Computed design rounds for a nanobody against DNA N-6-adenine-methyltransferase

The target was DNA N-6-adenine-methyltransferase, an enzyme that adds methyl groups to adenine bases in DNA; the sequence used may be one domain of it. The binder was a nanobody of 116 residues. All structures and outcomes given here were computed, and none was measured in an assay. Numbering runs sequentially along each chain as shown.

Target sequence: MNTDLMFSSKTDLWYTPIDFYEGLNSEFNFTLDPCSTHKNAKCAKHFTEDDNGLLQNWGGEVVFCNPPYGRVLKEWVKKASDEAKKPNTTVVMLIPARTDTTYFHDYIYNKAKEVRFIRGRLKFGGSKNAAPFPSMVVVF

Starting nanobody: EVQLVESGGGLVQAGGSLRLFCAASGFTVEDYYMAWLRQAPGKRREWVALIDVDERTEYADSVKDRFTISRDNAKNTVSLQMNSLKPEDTAIYFCARIYNGSRLLWGQGTQVTVSS

This is the structural model for those sequences.
Amino acid sequence: MNTDLMFSSKTDLWYTPIDFYEGLNSEFNFTLDPCSTHKNAKCAKHFTEDDNGLLQNWGGEVVFCNPPYGRVLKEWVKKASDEAKKPNTTVVMLIPARTDTTYFHDYIYNKAKEVRFIRGRLKFGGSKNAAPFPSMVVVF
Amino acid sequence: EVQLVESGGGLVQAGGSLRLFCAASGFTVEDYYMAWLRQAPGKRREWVALIDVDERTEYADSVKDRFTISRDNAKNTVSLQMNSLKPEDTAIYFCARIYNGSRLLWGQGTQVTVSS
């Protein structure tokens, strides 16, 4: 039985708006996407879930990181902060703008090179209304 | 194998109440942002409610103060309590797991029909 058809007959309806990514990419010229699938990767060089981007070396890259948002998010923020200390490495993250979290205070507040709070909320995946949370871009 | 199975939909009169359930398997609901979406006939899908890993909630303006999302970590389920239902709440309701800013998983949906 193909259980993916029972639960995945729907299209991917949630993704970063393409014009938003392209605006960042024109600024940063990204070379690595550590949190992707082969199908949705934003960069030719990318890591998938099977690769596990947390275990990989991002040194020397300009990274676009759209990490998992659950409890693992703080590990991804720590990874980005640590990798950005390497020579010629920049990490740009797209994550929820939650300033009361430990990941924000431990790794971002007064520590990141730049934080850009997105005015309003992003409208993902062609949905009728905006996402139910605000976003920020963090540059390490 | 990751699955979301919605239940509890049905026919209800305007002003009535209904509680939807979402059973999750293959992952732990408390580790992810979980949400309810809905899609009315001929319309685009819309966000209804969200619960984050810290149990903070957000609601669409159209359902605020009428709907309540909650999570039962012991049963690995998410619920949507819907009160003061209106005909415009008629839709297929989907439970969703938000993975990141690019991808979500959602179930087959459960039909809610509100008659006047």

In its modelled pose, the starting design laid all three CDRs on the target. In CDR1, Glu30 and Asp31 formed salt bridges with target Arg71, while Tyr33 packed against target Pro96 and Phe133. In CDR2, Asp52 and Asp54 paired with target Arg98, and Val53 lay against target Gly70 and Arg71. CDR3 followed the target's Asn66 to Tyr69 stretch: Tyr99 packed on Pro68, Asn100 hydrogen-bonded to the backbone of Asn66, and the backbone of Gly101 hydrogen-bonded to Asn66 and Tyr69. Further along, Ser102 met target Tyr15, Thr16 and Asn66, and Leu104 packed on target Trp14. Framework residue Trp47 added contacts with Trp14 and with the target's 129–132 segment.

Round 1 combined two mutations, tyrosine 33 to phenylalanine in CDR1 and aspartate 54 to threonine in CDR2. Predicted affinity was about unchanged, and the starting design remained the running best. Phe33 kept the packing on target Pro96 and Phe133, whereas Thr54 lost the salt bridge with target Arg98. Asp52 still paired with that arginine, which may have softened the loss.

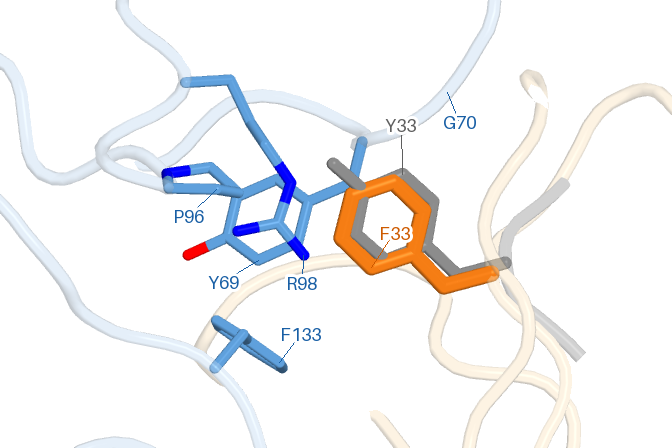
Close-up of tyrosine 33 to phenylalanine, with the old side chain in gray, the new one in orange and target residues, including Pro96 and Phe133, in blue. Throughout, dashed lines are the polar contacts of just the one model drawn; some don't hold up in repeat predictions, and the text doesn't count them.

Round 2 combined asparagine 100 to arginine and glycine 101 to lysine, neighbors in CDR3. Predicted affinity decreased by a large margin, and the running best stayed as it was. Asn100 had bonded to the backbone of target Asn66 and packed on Tyr69, and Gly101 had made backbone hydrogen bonds to the same two residues. Neither replacement could be placed reliably. Two long, positively charged side chains probably suited this surface poorly, though the pair was not separated.

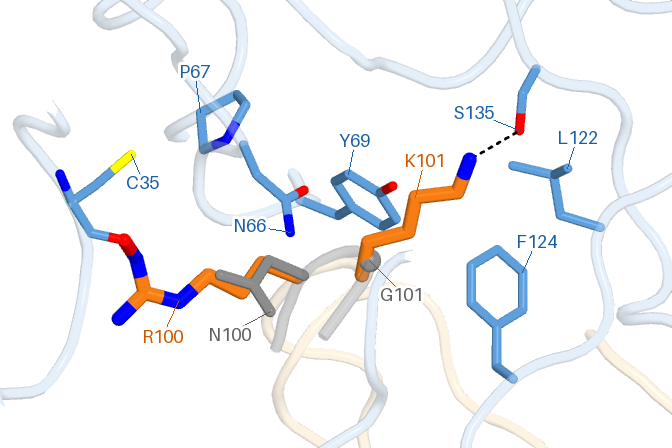
Close-up of asparagine 100 to arginine and glycine 101 to lysine, with target residues including Asn66, Tyr69 and Leu122.

Round 3 carried one mutation, aspartate 31 to serine in CDR1. It was computed to be neutral, so the running best did not change. Ser31 kept the backbone-to-backbone hydrogen bond with target Arg71 but gave up the salt bridge and the packing. Binder Glu30 still paired with Arg71, which may be why the loss cost little.

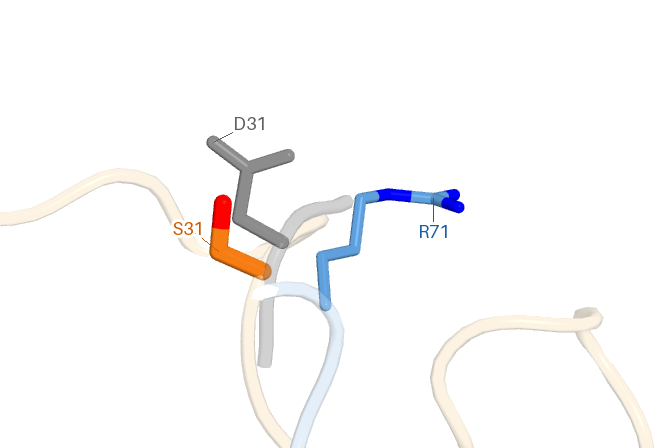
Close-up of aspartate 31 to serine, with target Arg71.

Round 4 carried one mutation, glycine 101 to isoleucine in CDR3. It was computed to be favorable and became the running best. Glycine had offered only its backbone to target Asn66 and Tyr69. Ile101 gave up those hydrogen bonds and packed instead against target Tyr69, Leu94, Leu122, Phe124 and Phe133. Several framework contacts with target Lys128 and Asn129 were also lost. The likely gain was a nonpolar side chain among largely nonpolar neighbors.

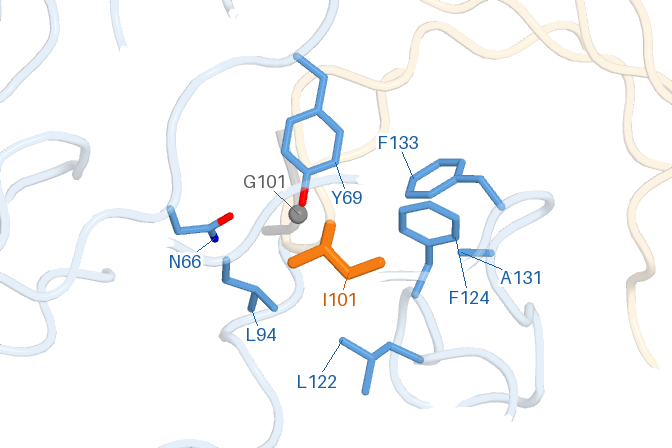
Close-up of glycine 101 to isoleucine, with target residues including Tyr69, Leu94, Leu122, Phe124 and Phe133.

Round 5 combined serine 102 to threonine and arginine 103 to asparagine, both in CDR3. The pair was computed to be unfavorable and was dropped. Thr102 kept the hydrogen bond to target Asn66 and touched Thr16, but lost the backbone pairing with Trp14. Arg103 had packed on target Leu13; the shorter Asn103 made only a marginal contact with Trp14. That lost reach may have mattered, but the two changes cannot be told apart.

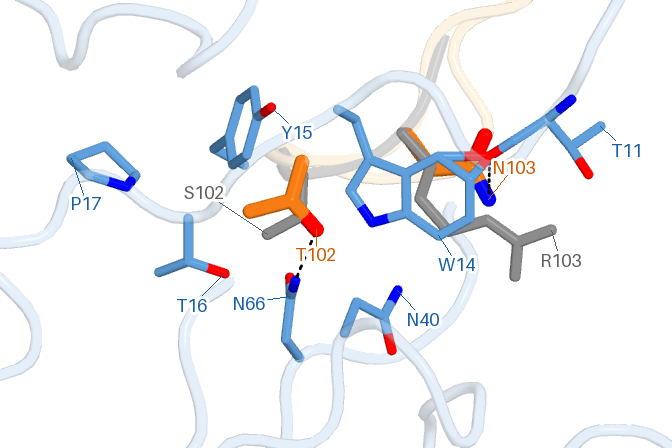
Close-up of serine 102 to threonine and arginine 103 to asparagine, with target residues including Trp14, Thr16 and Asn66.

Round 6 combined tyrosine 32 to isoleucine in CDR1 and arginine 103 to threonine in CDR3. Predicted affinity decreased, leaving the running best in place. Residue 32 sat at the edge of the interface, in slight contact with target Tyr69 and Gly70 both before and after. Thr103 kept the packing on target Leu13 and even gained a hydrogen bond to Asn40. The contacts do not explain the decline.

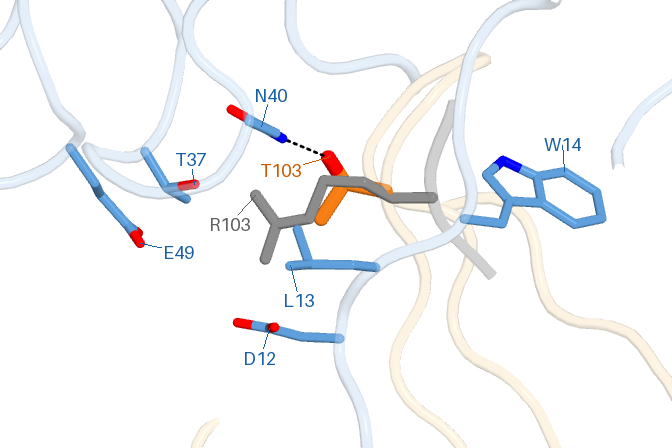
Close-up of arginine 103 to threonine, with target residues including Leu13, Asn40 and Glu49.

Round 7 carried one mutation, serine 102 to glutamine in CDR3. Predicted affinity held level, and the running best was kept. Gln102 retained the hydrogen bond to target Asn66 and added packing on Tyr15 and Asn66, but the backbone pairing with target Trp14 disappeared. These gains and losses may have roughly cancelled.

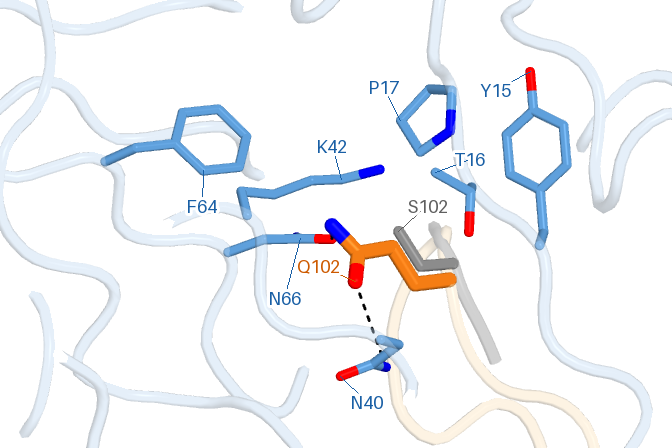
Close-up of serine 102 to glutamine, with target residues including Tyr15, Lys42 and Asn66.

Round 8 combined aspartate 31 to phenylalanine in CDR1 and tyrosine 99 to leucine in CDR3. The pair was computed to be unfavorable, so neither change was carried forward. Phe31 still packed on target Arg71 but could not form its salt bridge. Leu99 still packed on target Pro68 but lost the hydrogen bond that Tyr99 had made to Glu49. Binder Glu30 and Val53 also lost contacts with target Arg71. Losing two polar interactions at once may account for the drop, with no way to apportion it.

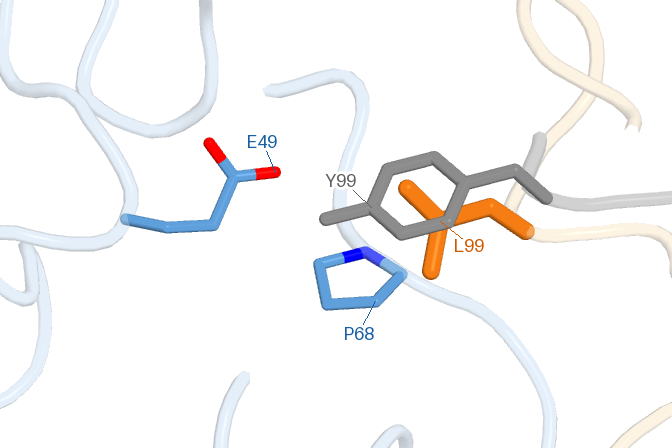
Close-up of tyrosine 99 to leucine, with target Glu49 and Pro68.

Round 9 carried one mutation, aspartate 52 to tyrosine in CDR2. Predicted affinity increased, and this design became the running best. The salt bridge from Asp52 to target Arg98 gave way to packing of Tyr52 on the same residue. Asp54 still supplied a negative charge there, so the aromatic ring probably added contact without leaving the arginine unpaired. Binder Tyr33 also gained packing on target Tyr69.

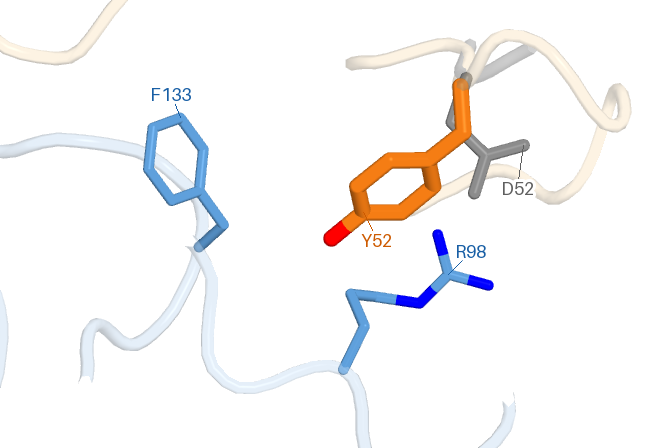
Close-up of aspartate 52 to tyrosine, with target Arg98 and Phe133.

Round 10 carried one mutation, leucine 104 to isoleucine at the end of CDR3. It made no real difference to predicted affinity, and the running best stood. Both side chains packed on target Trp14, with the same backbone pairing to Asp12. The two are equally nonpolar and similar in size, which fits the result.

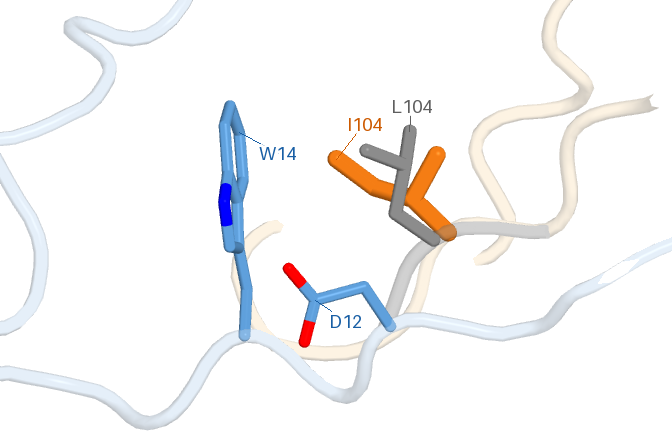
Close-up of leucine 104 to isoleucine, with target Asp12 and Trp14.

Round 11 combined valine 53 to alanine in CDR2 and serine 102 to aspartate in CDR3. Together they were computed to be favorable, and the design became the running best. Ala53 kept its packing on target Gly70 but lost that on Arg71. Asp102 preserved the serine's hydrogen bonds to target Thr16 and Asn66 and added a salt bridge with Lys42. That new charge pairing is a plausible source of the gain, though the alanine was never tested apart from it.

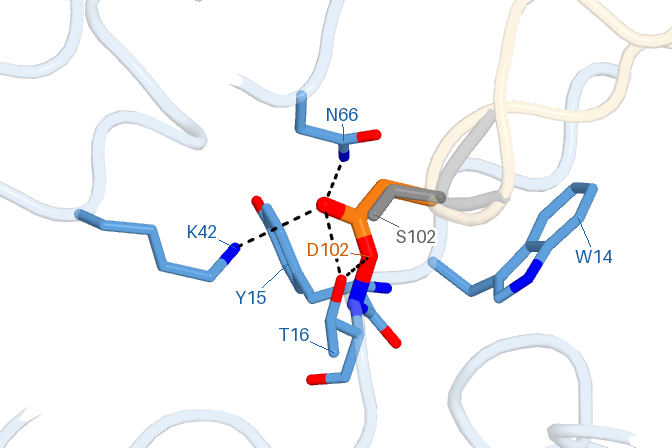
Close-up of serine 102 to aspartate, with target residues including Thr16, Lys42 and Asn66.

Round 12 combined aspartate 31 to leucine in CDR1 and tyrosine 99 to asparagine in CDR3. Predicted affinity decreased sharply, and the running best was retained. Leu31 kept its packing on target Arg71 without the salt bridge. Asn99 kept only the backbone pairing with target Tyr69, losing both the hydrogen bond to Glu49 and the packing on Pro68. Asparagine is probably too small and polar to replace the tyrosine ring, but the share due to each change is unknown.

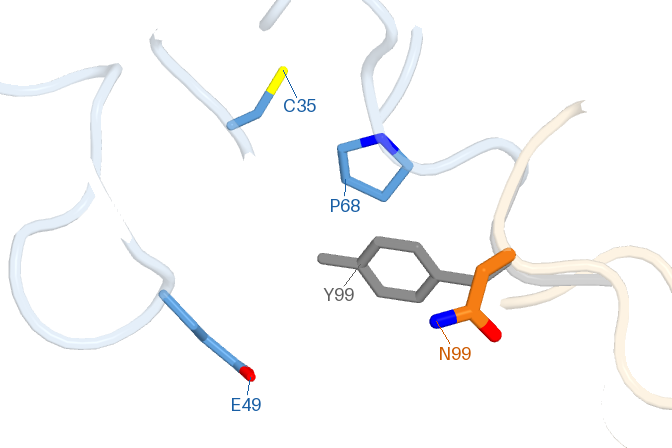
Close-up of tyrosine 99 to asparagine, with target Cys35, Glu49 and Pro68.

Round 13 combined tyrosine 33 to methionine in CDR1 and leucine 104 to isoleucine in CDR3. The pair was computed to be favorable and became the running best. The modelled binder shifted on the target. Met33 packed on target Tyr69 and Phe133, giving up Gly70 and Pro96, while residue 104 moved from Trp14 to Phe124. Ile101 also reached target Pro17. Since the isoleucine had been neutral alone in an earlier background, the methionine may have contributed, but the combination and the shift cannot be separated.

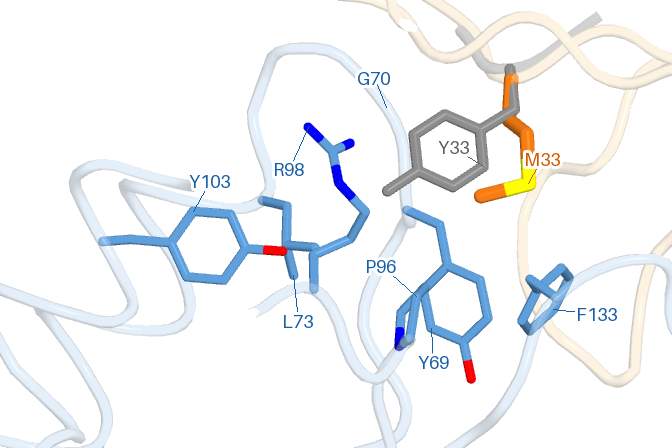
Close-up of tyrosine 33 to methionine, with target residues including Tyr69, Gly70, Pro96 and Phe133.

Round 14 combined isoleucine 101 to tyrosine and isoleucine 104 to leucine, both in CDR3. Predicted affinity decreased, and the running best was unchanged. Tyr101 gained a hydrogen bond to target Ser135 and packing on Leu94 and Ala131, but lost Pro17 and the backbone pairing with Gly125. Leu104 returned to target Trp14, and the pose shifted again. The larger, more polar tyrosine may have fitted less well, despite its added contacts.

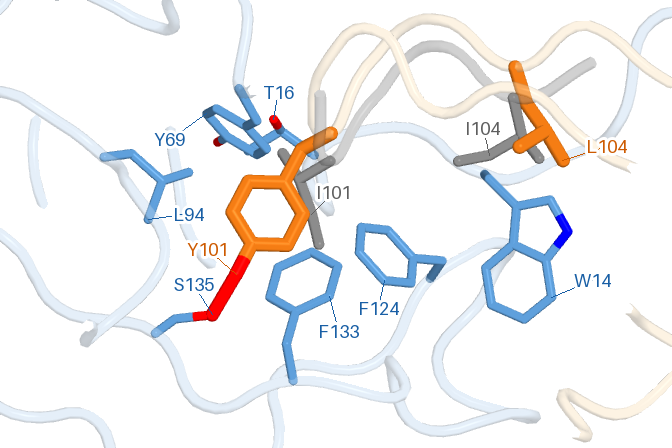
Close-up of isoleucine 101 to tyrosine and isoleucine 104 to leucine, with target residues including Trp14, Tyr69, Phe124 and Ser135.

Round 15 carried one mutation, arginine 103 to glutamate in CDR3. It was computed to be unfavorable and was not kept. Arg103 had formed a salt bridge with target Glu49. Glu103 lost it and made only a faint contact with Thr37. Placing a negative charge near another negative charge is the likely reason.

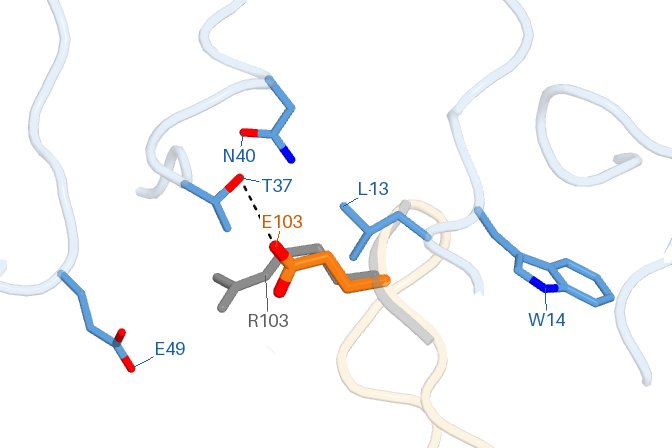
Close-up of arginine 103 to glutamate, with target residues including Thr37, Asn40 and Glu49.

The overall best was therefore the design from round 13, with predicted affinity far above that of the starting nanobody. It carried Met33, Tyr52, Ala53, Ile101, Asp102 and Ile104.

Final nanobody: EVQLVESGGGLVQAGGSLRLFCAASGFTVEDYMMAWLRQAPGKRREWVALIYADERTEYADSVKDRFTISRDNAKNTVSLQMNSLKPEDTAIYFCARIYNIDRILWGQGTQVTVSS

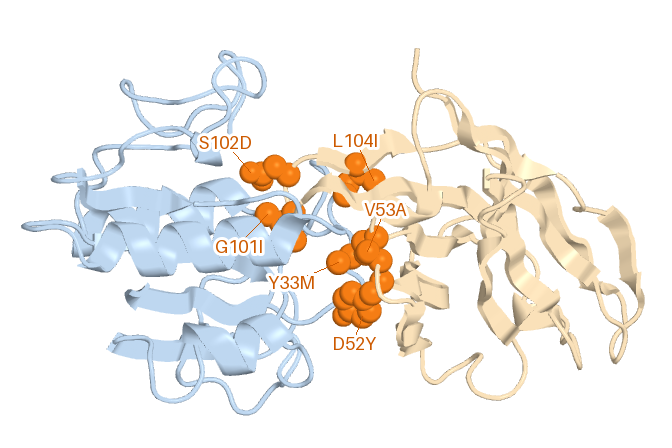
The whole final complex, with the target in pale blue, the binder in pale orange and the side chains that differ from the start as orange spheres.

For this target, the predictions favored a CDR3 with a nonpolar center and polar or charged flanks. Position 101 carried the clearest lesson: isoleucine suited the nonpolar surface around target Tyr69, Leu122, Phe124 and Phe133, while lysine and tyrosine each appeared in losing pairs. At position 99, tyrosine served both Pro68 and Glu49 of the target, and both pairs that replaced it did worse. Position 102 tolerated glutamine, and aspartate, which can pair with target Lys42, came in a winning pair. Position 103 favored arginine near target Glu49; glutamate there was unfavorable alone. Position 104 accepted leucine or isoleucine. In CDR2, tyrosine at 52 was favorable against target Arg98, with Asp54 alongside to pair with its charge. In CDR1, methionine at 33 came with a gain, though not in isolation, and the acids at 30 and 31 matched target Arg71, even if serine at 31 cost little. The main things to avoid were positive charge around positions 100 and 101, negative charge at 103, and loss of the tyrosine at 99.